# Editing a minibinder against a ketosteroid isomerase family protein

The target is a ketosteroid isomerase family protein from Nonomuraea.

Target sequence: MGEDYASEATQFIESYYSTFDTNFKDIGSMYRESSVLIYTENRIDGSGDPAVGVRSIVQKLQVIQSWSDKGIKHDIDLPIDVLPMANGSLLVVVQGEFIPSGELSLNFADTFVLMKDGGAYYIGYAIINMVDFILDD

Starting binder: NRRERIRRQLLFSIEMSTMILGALFGELRRAIEEGDSEETQERIRKIIKIIIKIIKILINLYIQLVEADN

Computed backbone of the complex, before any changes:
Amino acid sequence: MGEDYASEATQFIESYYSTFDTNFKDIGSMYRESSVLIYTENRIDGSGDPAVGVRSIVQKLQVIQSWSDKGIKHDIDLPIDVLPMANGSLLVVVQGEFIPSGELSLNFADTFVLMKDGGAYYIGYAIINMVDFILDD
Amino acid sequence: NRRERIRRQLLFSIEMSTMILGALFGELRRAIEEGDSEETQERIRKIIKIIIKIIKILINLYIQLVEADN
Repeated sequence: MGEDYASEATQFIESYYSTFDTNFKDIGSMYRESSVLIYTENRIDGSGDPAVGVRSIVQKLQVIQSWSDKGIKHDIDLPIDVLPMANGSLLVVVQGEFIPSGELSLNFADTFVLMKDGGAYYIGYAIINMVDFILDD
Repeated sequence: NRRERIRRQLLFSIEMSTMILGALFGELRRAIEEGDSEETQERIRKIIKIIIKIIKILINLYIQLVEADN
């Protein structure tokens, strides 16, 4: 029961955001057909319903990837918050700064439920809110 | 319309975050009952506080959108 799950989750999350920012065409590999993305923002015309499955999820994520036509970057805070749940999944909360070139940055907090399939993690659930999380103070 | 779609997105996010919060309270109760270390219990409490903060921000945005319609 050591800290292997925290290290594994951190490596997965770092790979996720690196892929998102620099190699988006591969982002769908982090998801499965059973995956659900719950996505919120105040800028986009689109369905308010959860996205289910890889194609639908990637279509929603494309909105974030194209937030600025000059590029985007996620600067995540380490260490991330990771908790193993009773069903064997990992609950992960990632906080950091979303930096779209030429646009205002956002302080984000993304929530993931990581699940295993054949010894590899994938995202079962993602809750992504493109809103600024500084408003509390 | 756009405002209604954003409100629906917020409601889904609030609902799922609340379900996660419920599961986290279950994990905390289990950790206390099983005598897990104070460090483990505090880690669960930290994540609970973060999820509550997320829910609070989402509810605030929802209320702002409802008030803008009035």

Every structure and binding effect here is computed, not measured.

## Q9K/I54V

Problem: Binder Q9, in helix 1, hydrogen-bonds to the backbone of target E41 and S47. Binder I54, in helix 2, rests against target A109 and F133. Q9K/I54V would impair predicted recognition. True?

Solution: True, and the starting binder remains the working design. The variant cannot be placed reliably. Losing glutamine's hydrogen bonds may matter, but either edit could be responsible.

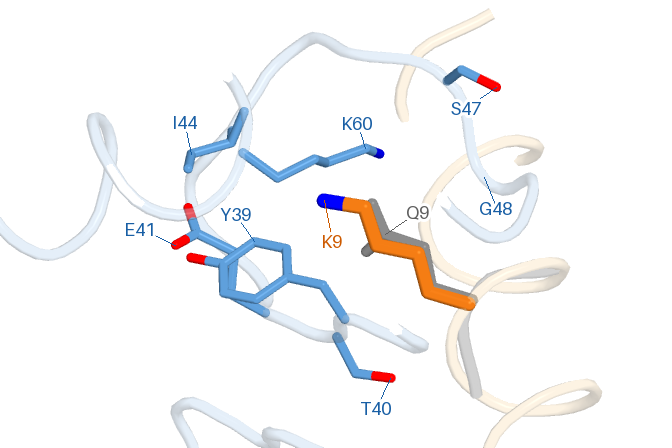
Q9K overlaid on the earlier pose near target T40, E41 and S47, with the old side chain gray, the new orange and target residues blue. These views use one predicted model apiece and draw its polar contacts as dashes; the text counts only contacts that most of the models share.

## L24F/I50V

Problem: Binder L24, in helix 1, touches target L91, while binder I50, in helix 2, grazes target D81, V93 and Q95. True or false: L24F/I50V is predicted to bind less well.

Solution: True, far less well, so both edits are dropped. No dependable binding arrangement emerges. Phenylalanine might crowd the interface, though its effect is not isolated.

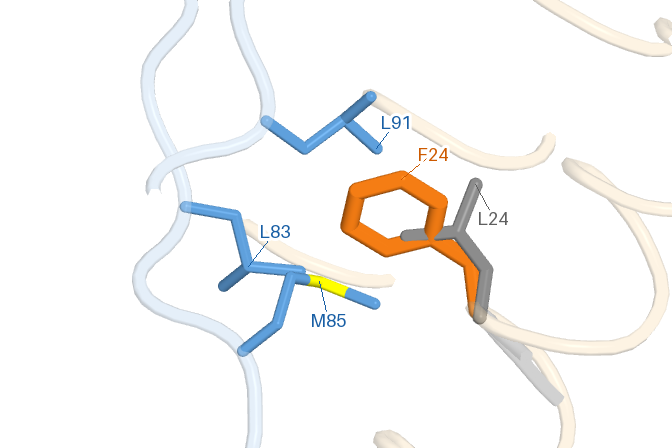
L24F overlaid on the earlier pose near target M85 and L91.

## E27D

Problem: Binder E27, in helix 1, lies against target M85 and hydrogen-bonds to the backbone of A86. Judge E27D: does predicted binding drop?

Solution: Yes, sharply, and E27 stays. The variant's placement is uncertain. Aspartate keeps the charge but is one carbon shorter, so reach probably matters.

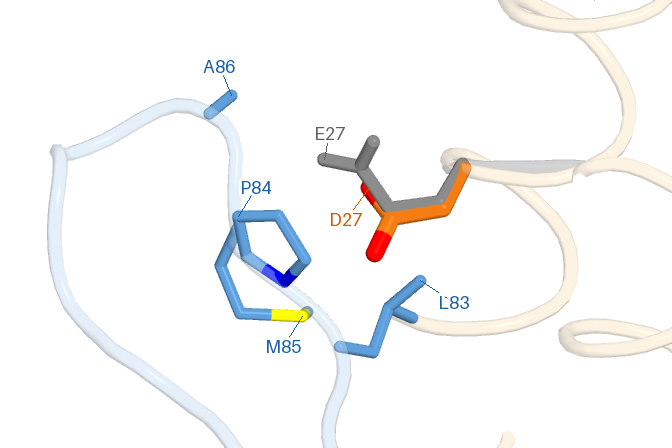
E27D overlaid on the earlier pose near target M85 and A86.

## N1S/S17Y

Problem: The binder's terminal N1 makes no lasting contact, and S17, in helix 1, only brushes target I127. Suppose N1S/S17Y is present. Is the binder predicted to be poorer?

Solution: No, far better, and it becomes the working design. Binder Y17 hydrogen-bonds to target T111 and packs against T111 and I127. The ring plausibly fills space that serine leaves empty, although N1S is not tested separately.

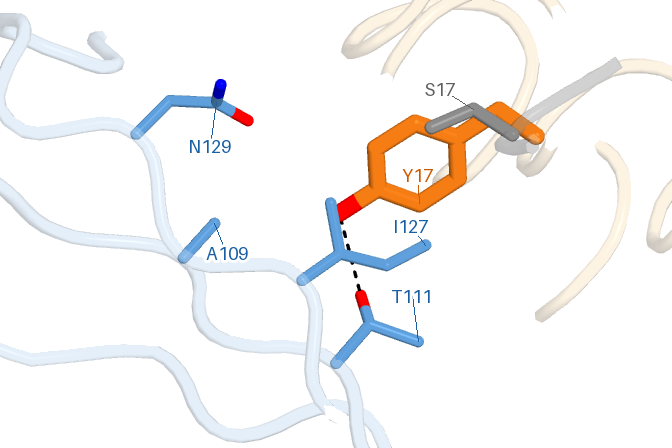
S17Y beside target T111 and I127.

## I50L

Problem: Binder I50 now rests on target D81. Is I50L predicted to bind more strongly than the working design?

Solution: No, about equally, so I50 stays. Leucine keeps target D81 and also reaches V93, which suggests that an extra contact need not bring a benefit.

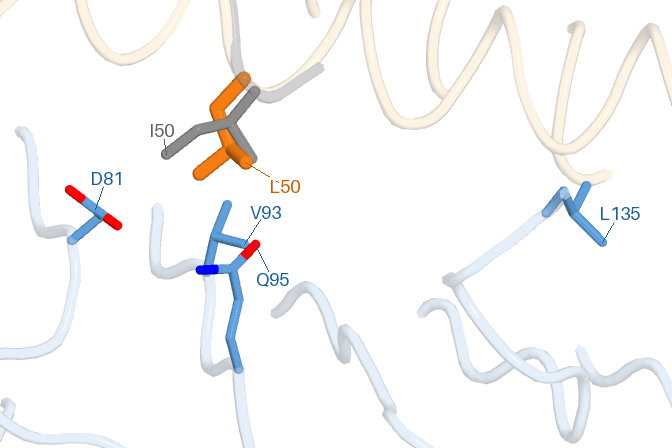
I50L beside target D81 and V93.

## F12Y/I44L

Problem: Binder F12, in helix 1, touches target P50, and binder I44, in helix 2, touches target L83. F12Y/I44L would impair predicted recognition. True?

Solution: True, and neither edit is kept. Both new residues retain those partners, and binder Y12 adds target G48. Elsewhere, binder I47 shifts from target D81 toward L91 and V93, and binder E27 stops packing against target M85. These rearrangements may be costly, but neither edit can be singled out.

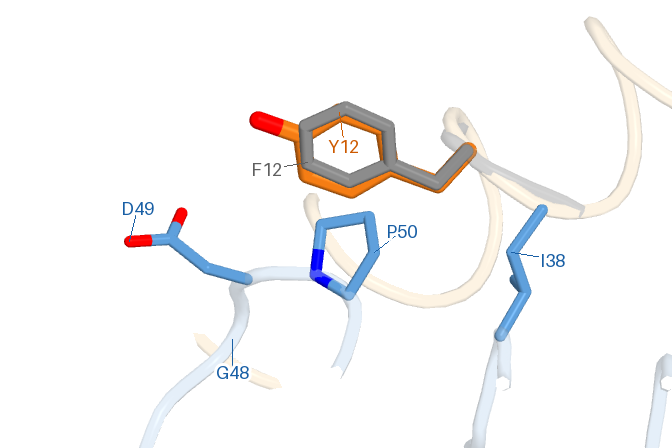
F12Y beside target G48 and P50.

## Q9M

Problem: Binder Q9 now hydrogen-bonds to the backbone of target Y39 and E41, nestling against Y39, T40 and G48. True or false: Q9M is predicted to bind less well.

Solution: True, by a wide margin, so Q9 stays. Methionine preserves the packing, and its backbone bonds to target T40, but glutamine's two hydrogen bonds vanish. This site appears to need a polar amide as well as a good fit.

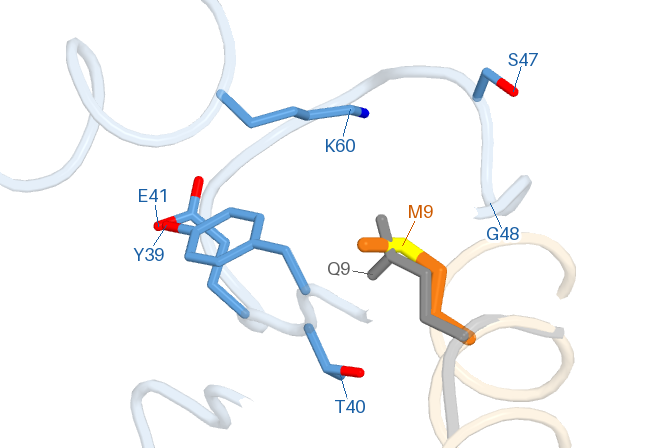
Q9M beside target Y39, T40 and E41.

## R2L

Problem: Binder R2, early in helix 1, hydrogen-bonds to the backbone of target N42. Judge R2L: does modelled binding drop?

Solution: Yes, steeply, and R2 is retained. Leucine merely skims target D45, and binder R5 loses its bond to target E41. A nonpolar side chain probably cannot secure this polar loop.

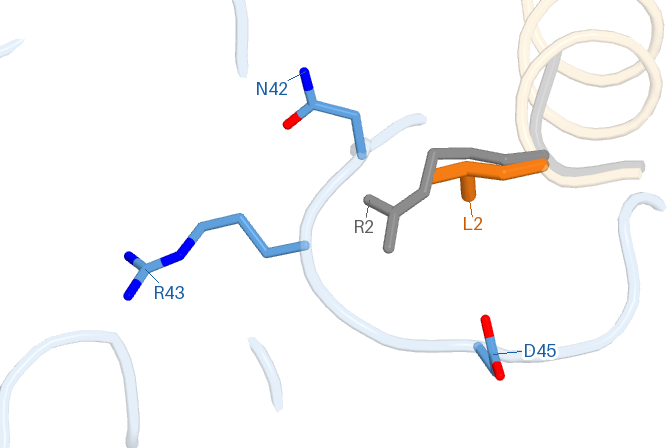
R2L beside target N42, R43 and D45.

## F12I

Problem: Binder F12 sits against target P50. Suppose F12I is present. Is the binder predicted to be poorer?

Solution: No, about as good, and F12 stays. Isoleucine touches target P50 and I38, so a nonaromatic hydrophobic group seems sufficient.

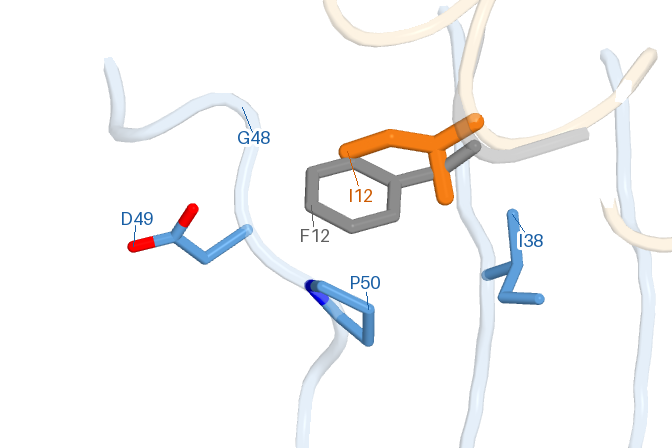
F12I beside target I38 and P50.

## I57D

Problem: Binder I57, in helix 2, leans on target F133. Is I57D predicted to bind more strongly than the working design?

Solution: No, far more weakly, and it is discarded. Aspartate still meets target F133, while binder K53 loses its hydrogen bond to the backbone of target D136. Shielding a charge from water against a nonpolar ring is the likely cost.

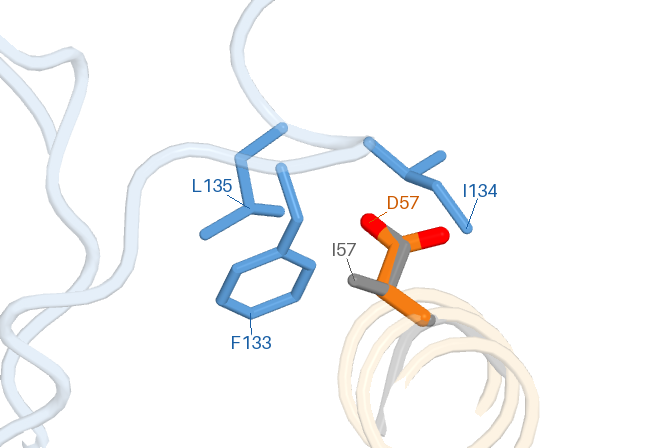
I57D beside target F133 and L135.

## R5N/D36A

Problem: Binder R5, in helix 1, hydrogen-bonds to the backbone of target E41 and I44 and touches G46 and S47. The binder's loop residue D36 has no steady partner on the target. R5N/D36A would impair predicted recognition. True?

Solution: Not true; predicted recognition improves, and this becomes the working design. Binder N5 hydrogen-bonds to the backbone of target G46, while binder A36 makes no lasting contact. Compact asparagine may suit the target loop, but the contacts do not clearly explain the gain, and either edit could contribute.

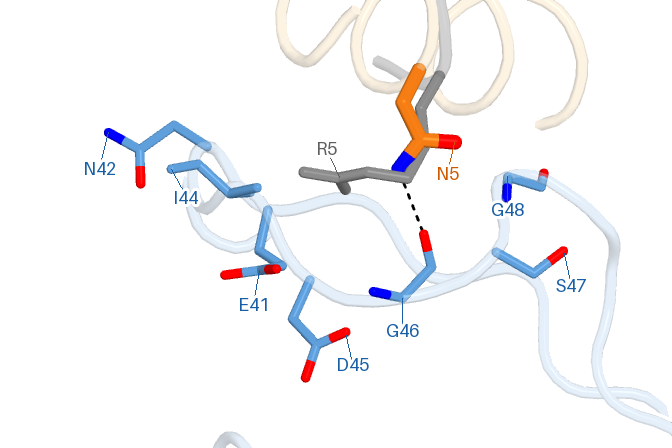
R5N beside target E41, I44 and G46.

## I6Y

Problem: Binder I6, in helix 1, touches target N42. True or false: I6Y is predicted to bind less well.

Solution: False; modelled binding improves, and I6Y joins the working design. Tyrosine spreads across target T40, E41 and N42. Binder R2 and N5 also gain hydrogen bonds to target N42 and D45, respectively. The broader side chain probably helps seat this end of the helix.

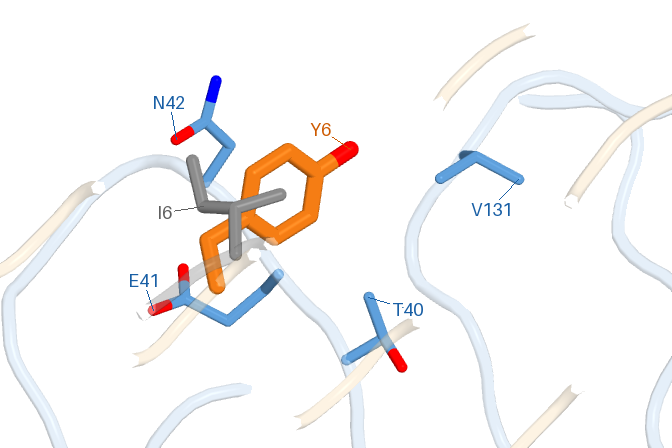
I6Y beside target T40, E41 and N42.

## I57L

Problem: Binder I57 still contacts target F133. Judge I57L: does predicted binding drop?

Solution: No, it holds steady, and I57 stays. Leucine meets the same ring, with some packing shifts nearby. Taken with I57D, this suggests that hydrophobic character matters more here than branching.

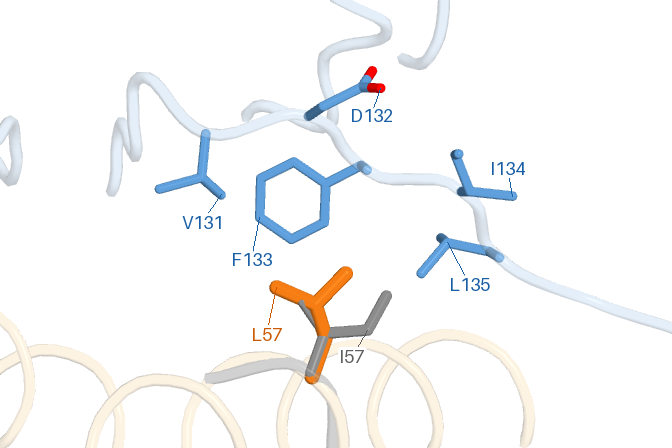
I57L beside target V131 and F133.

## I47V

Problem: Binder I47, in helix 2, lies against target D81 and L83. Suppose I47V is present. Is the binder predicted to be poorer?

Solution: No, much the same, and I47 stays. Valine keeps target L83, but binder positions 47 and 50 both stop packing against target D81. That packing apparently contributes little.

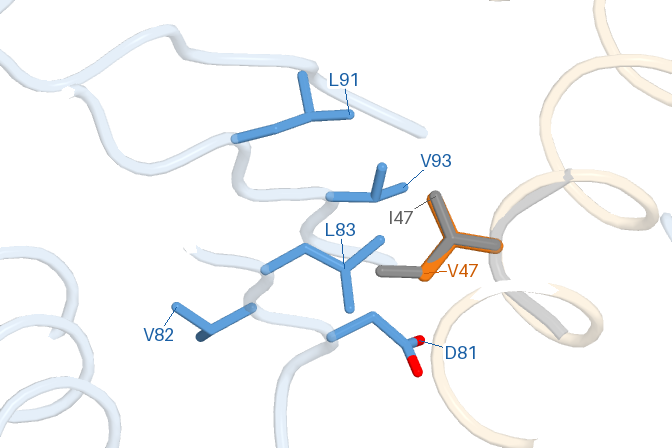
I47V beside target D81 and L83.

## M16F/I51F

Problem: Binder M16, in helix 1, touches target I38, Y125 and I127. Binder I51, in helix 2, scarcely reaches target V93. Is M16F/I51F predicted to bind more strongly than the working design?

Solution: No, about equally, and neither edit is kept. Binder F51 meets target L91, V93 and T111, while binder F16 keeps target I38 and Y125 but loses I127. Gains and losses may cancel, or both edits may be neutral.

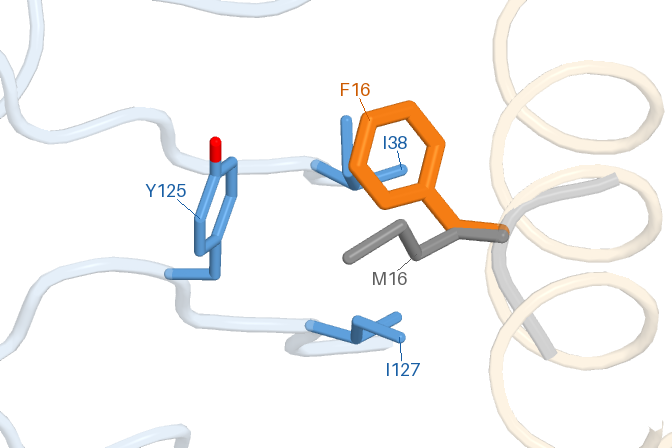
M16F beside target I38, Y125 and I127.

## I20K/I51W

Problem: Binder I20, in helix 1, rests on target L91, and binder I51 grazes target V93. I20K/I51W would impair predicted recognition. True?

Solution: True, severely, so the working design stands. The modelled complex is too uncertain to reveal new contacts. Lysine may bury a charge against a hydrophobic strand, tryptophan may be too bulky, or both.

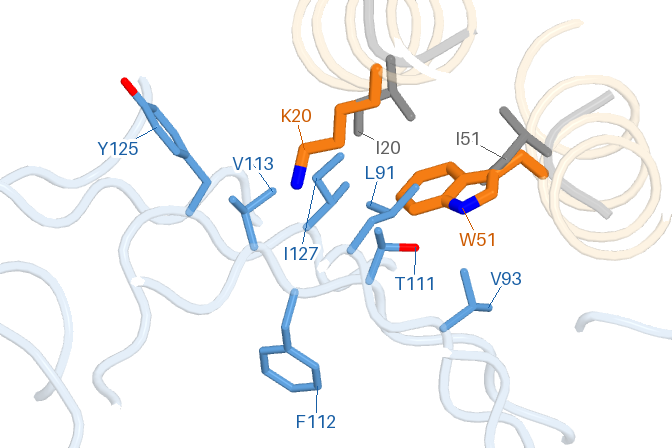
I20K/I51W overlaid on the earlier pose near target L91, V93 and T111.

## The resulting design

The best design overall carries N1S/R5N/I6Y/S17Y/D36A. It is predicted to bind far better than the start, with a confidently modelled interface.

Final binder: SRRENYRRQLLFSIEMYTMILGALFGELRRAIEEGASEETQERIRKIIKIIIKIIKILINLYIQLVEADN

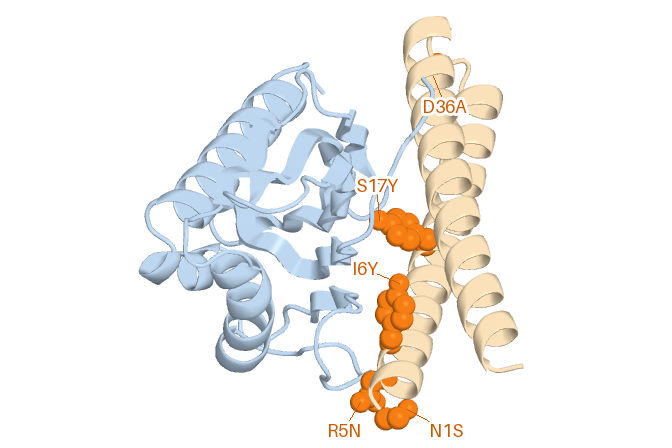
The final complex, with the target pale blue, the binder pale orange and side chains that differ from the start as orange spheres.

## What this target wants

Along target residues Y39 to G48, the predictions favor hydrogen-bonding side chains early in binder helix 1, especially arginine at 2 and glutamine at 9, alongside a broad tyrosine at 6. They also favor designs with asparagine at 5 and tyrosine at 17, the latter facing target T111 and I127, although each is tested only with a second edit.

Much of the remaining interface is hydrophobic. Binder M16, I20, L24, I44 and I47 cover the target's strands, while binder I54 and I57 meet target F133. Binder positions 12, 47, 50 and 57 tolerate some hydrophobic alternatives without predicted gain, whereas position 27 appears to need glutamate's reach toward target A86.

The predictions argue against making binder positions 2 or 9 nonpolar, shortening 27, or placing a negative charge at 57. Paired edits also suggest caution with a charge at 20 and a bulky ring at 24.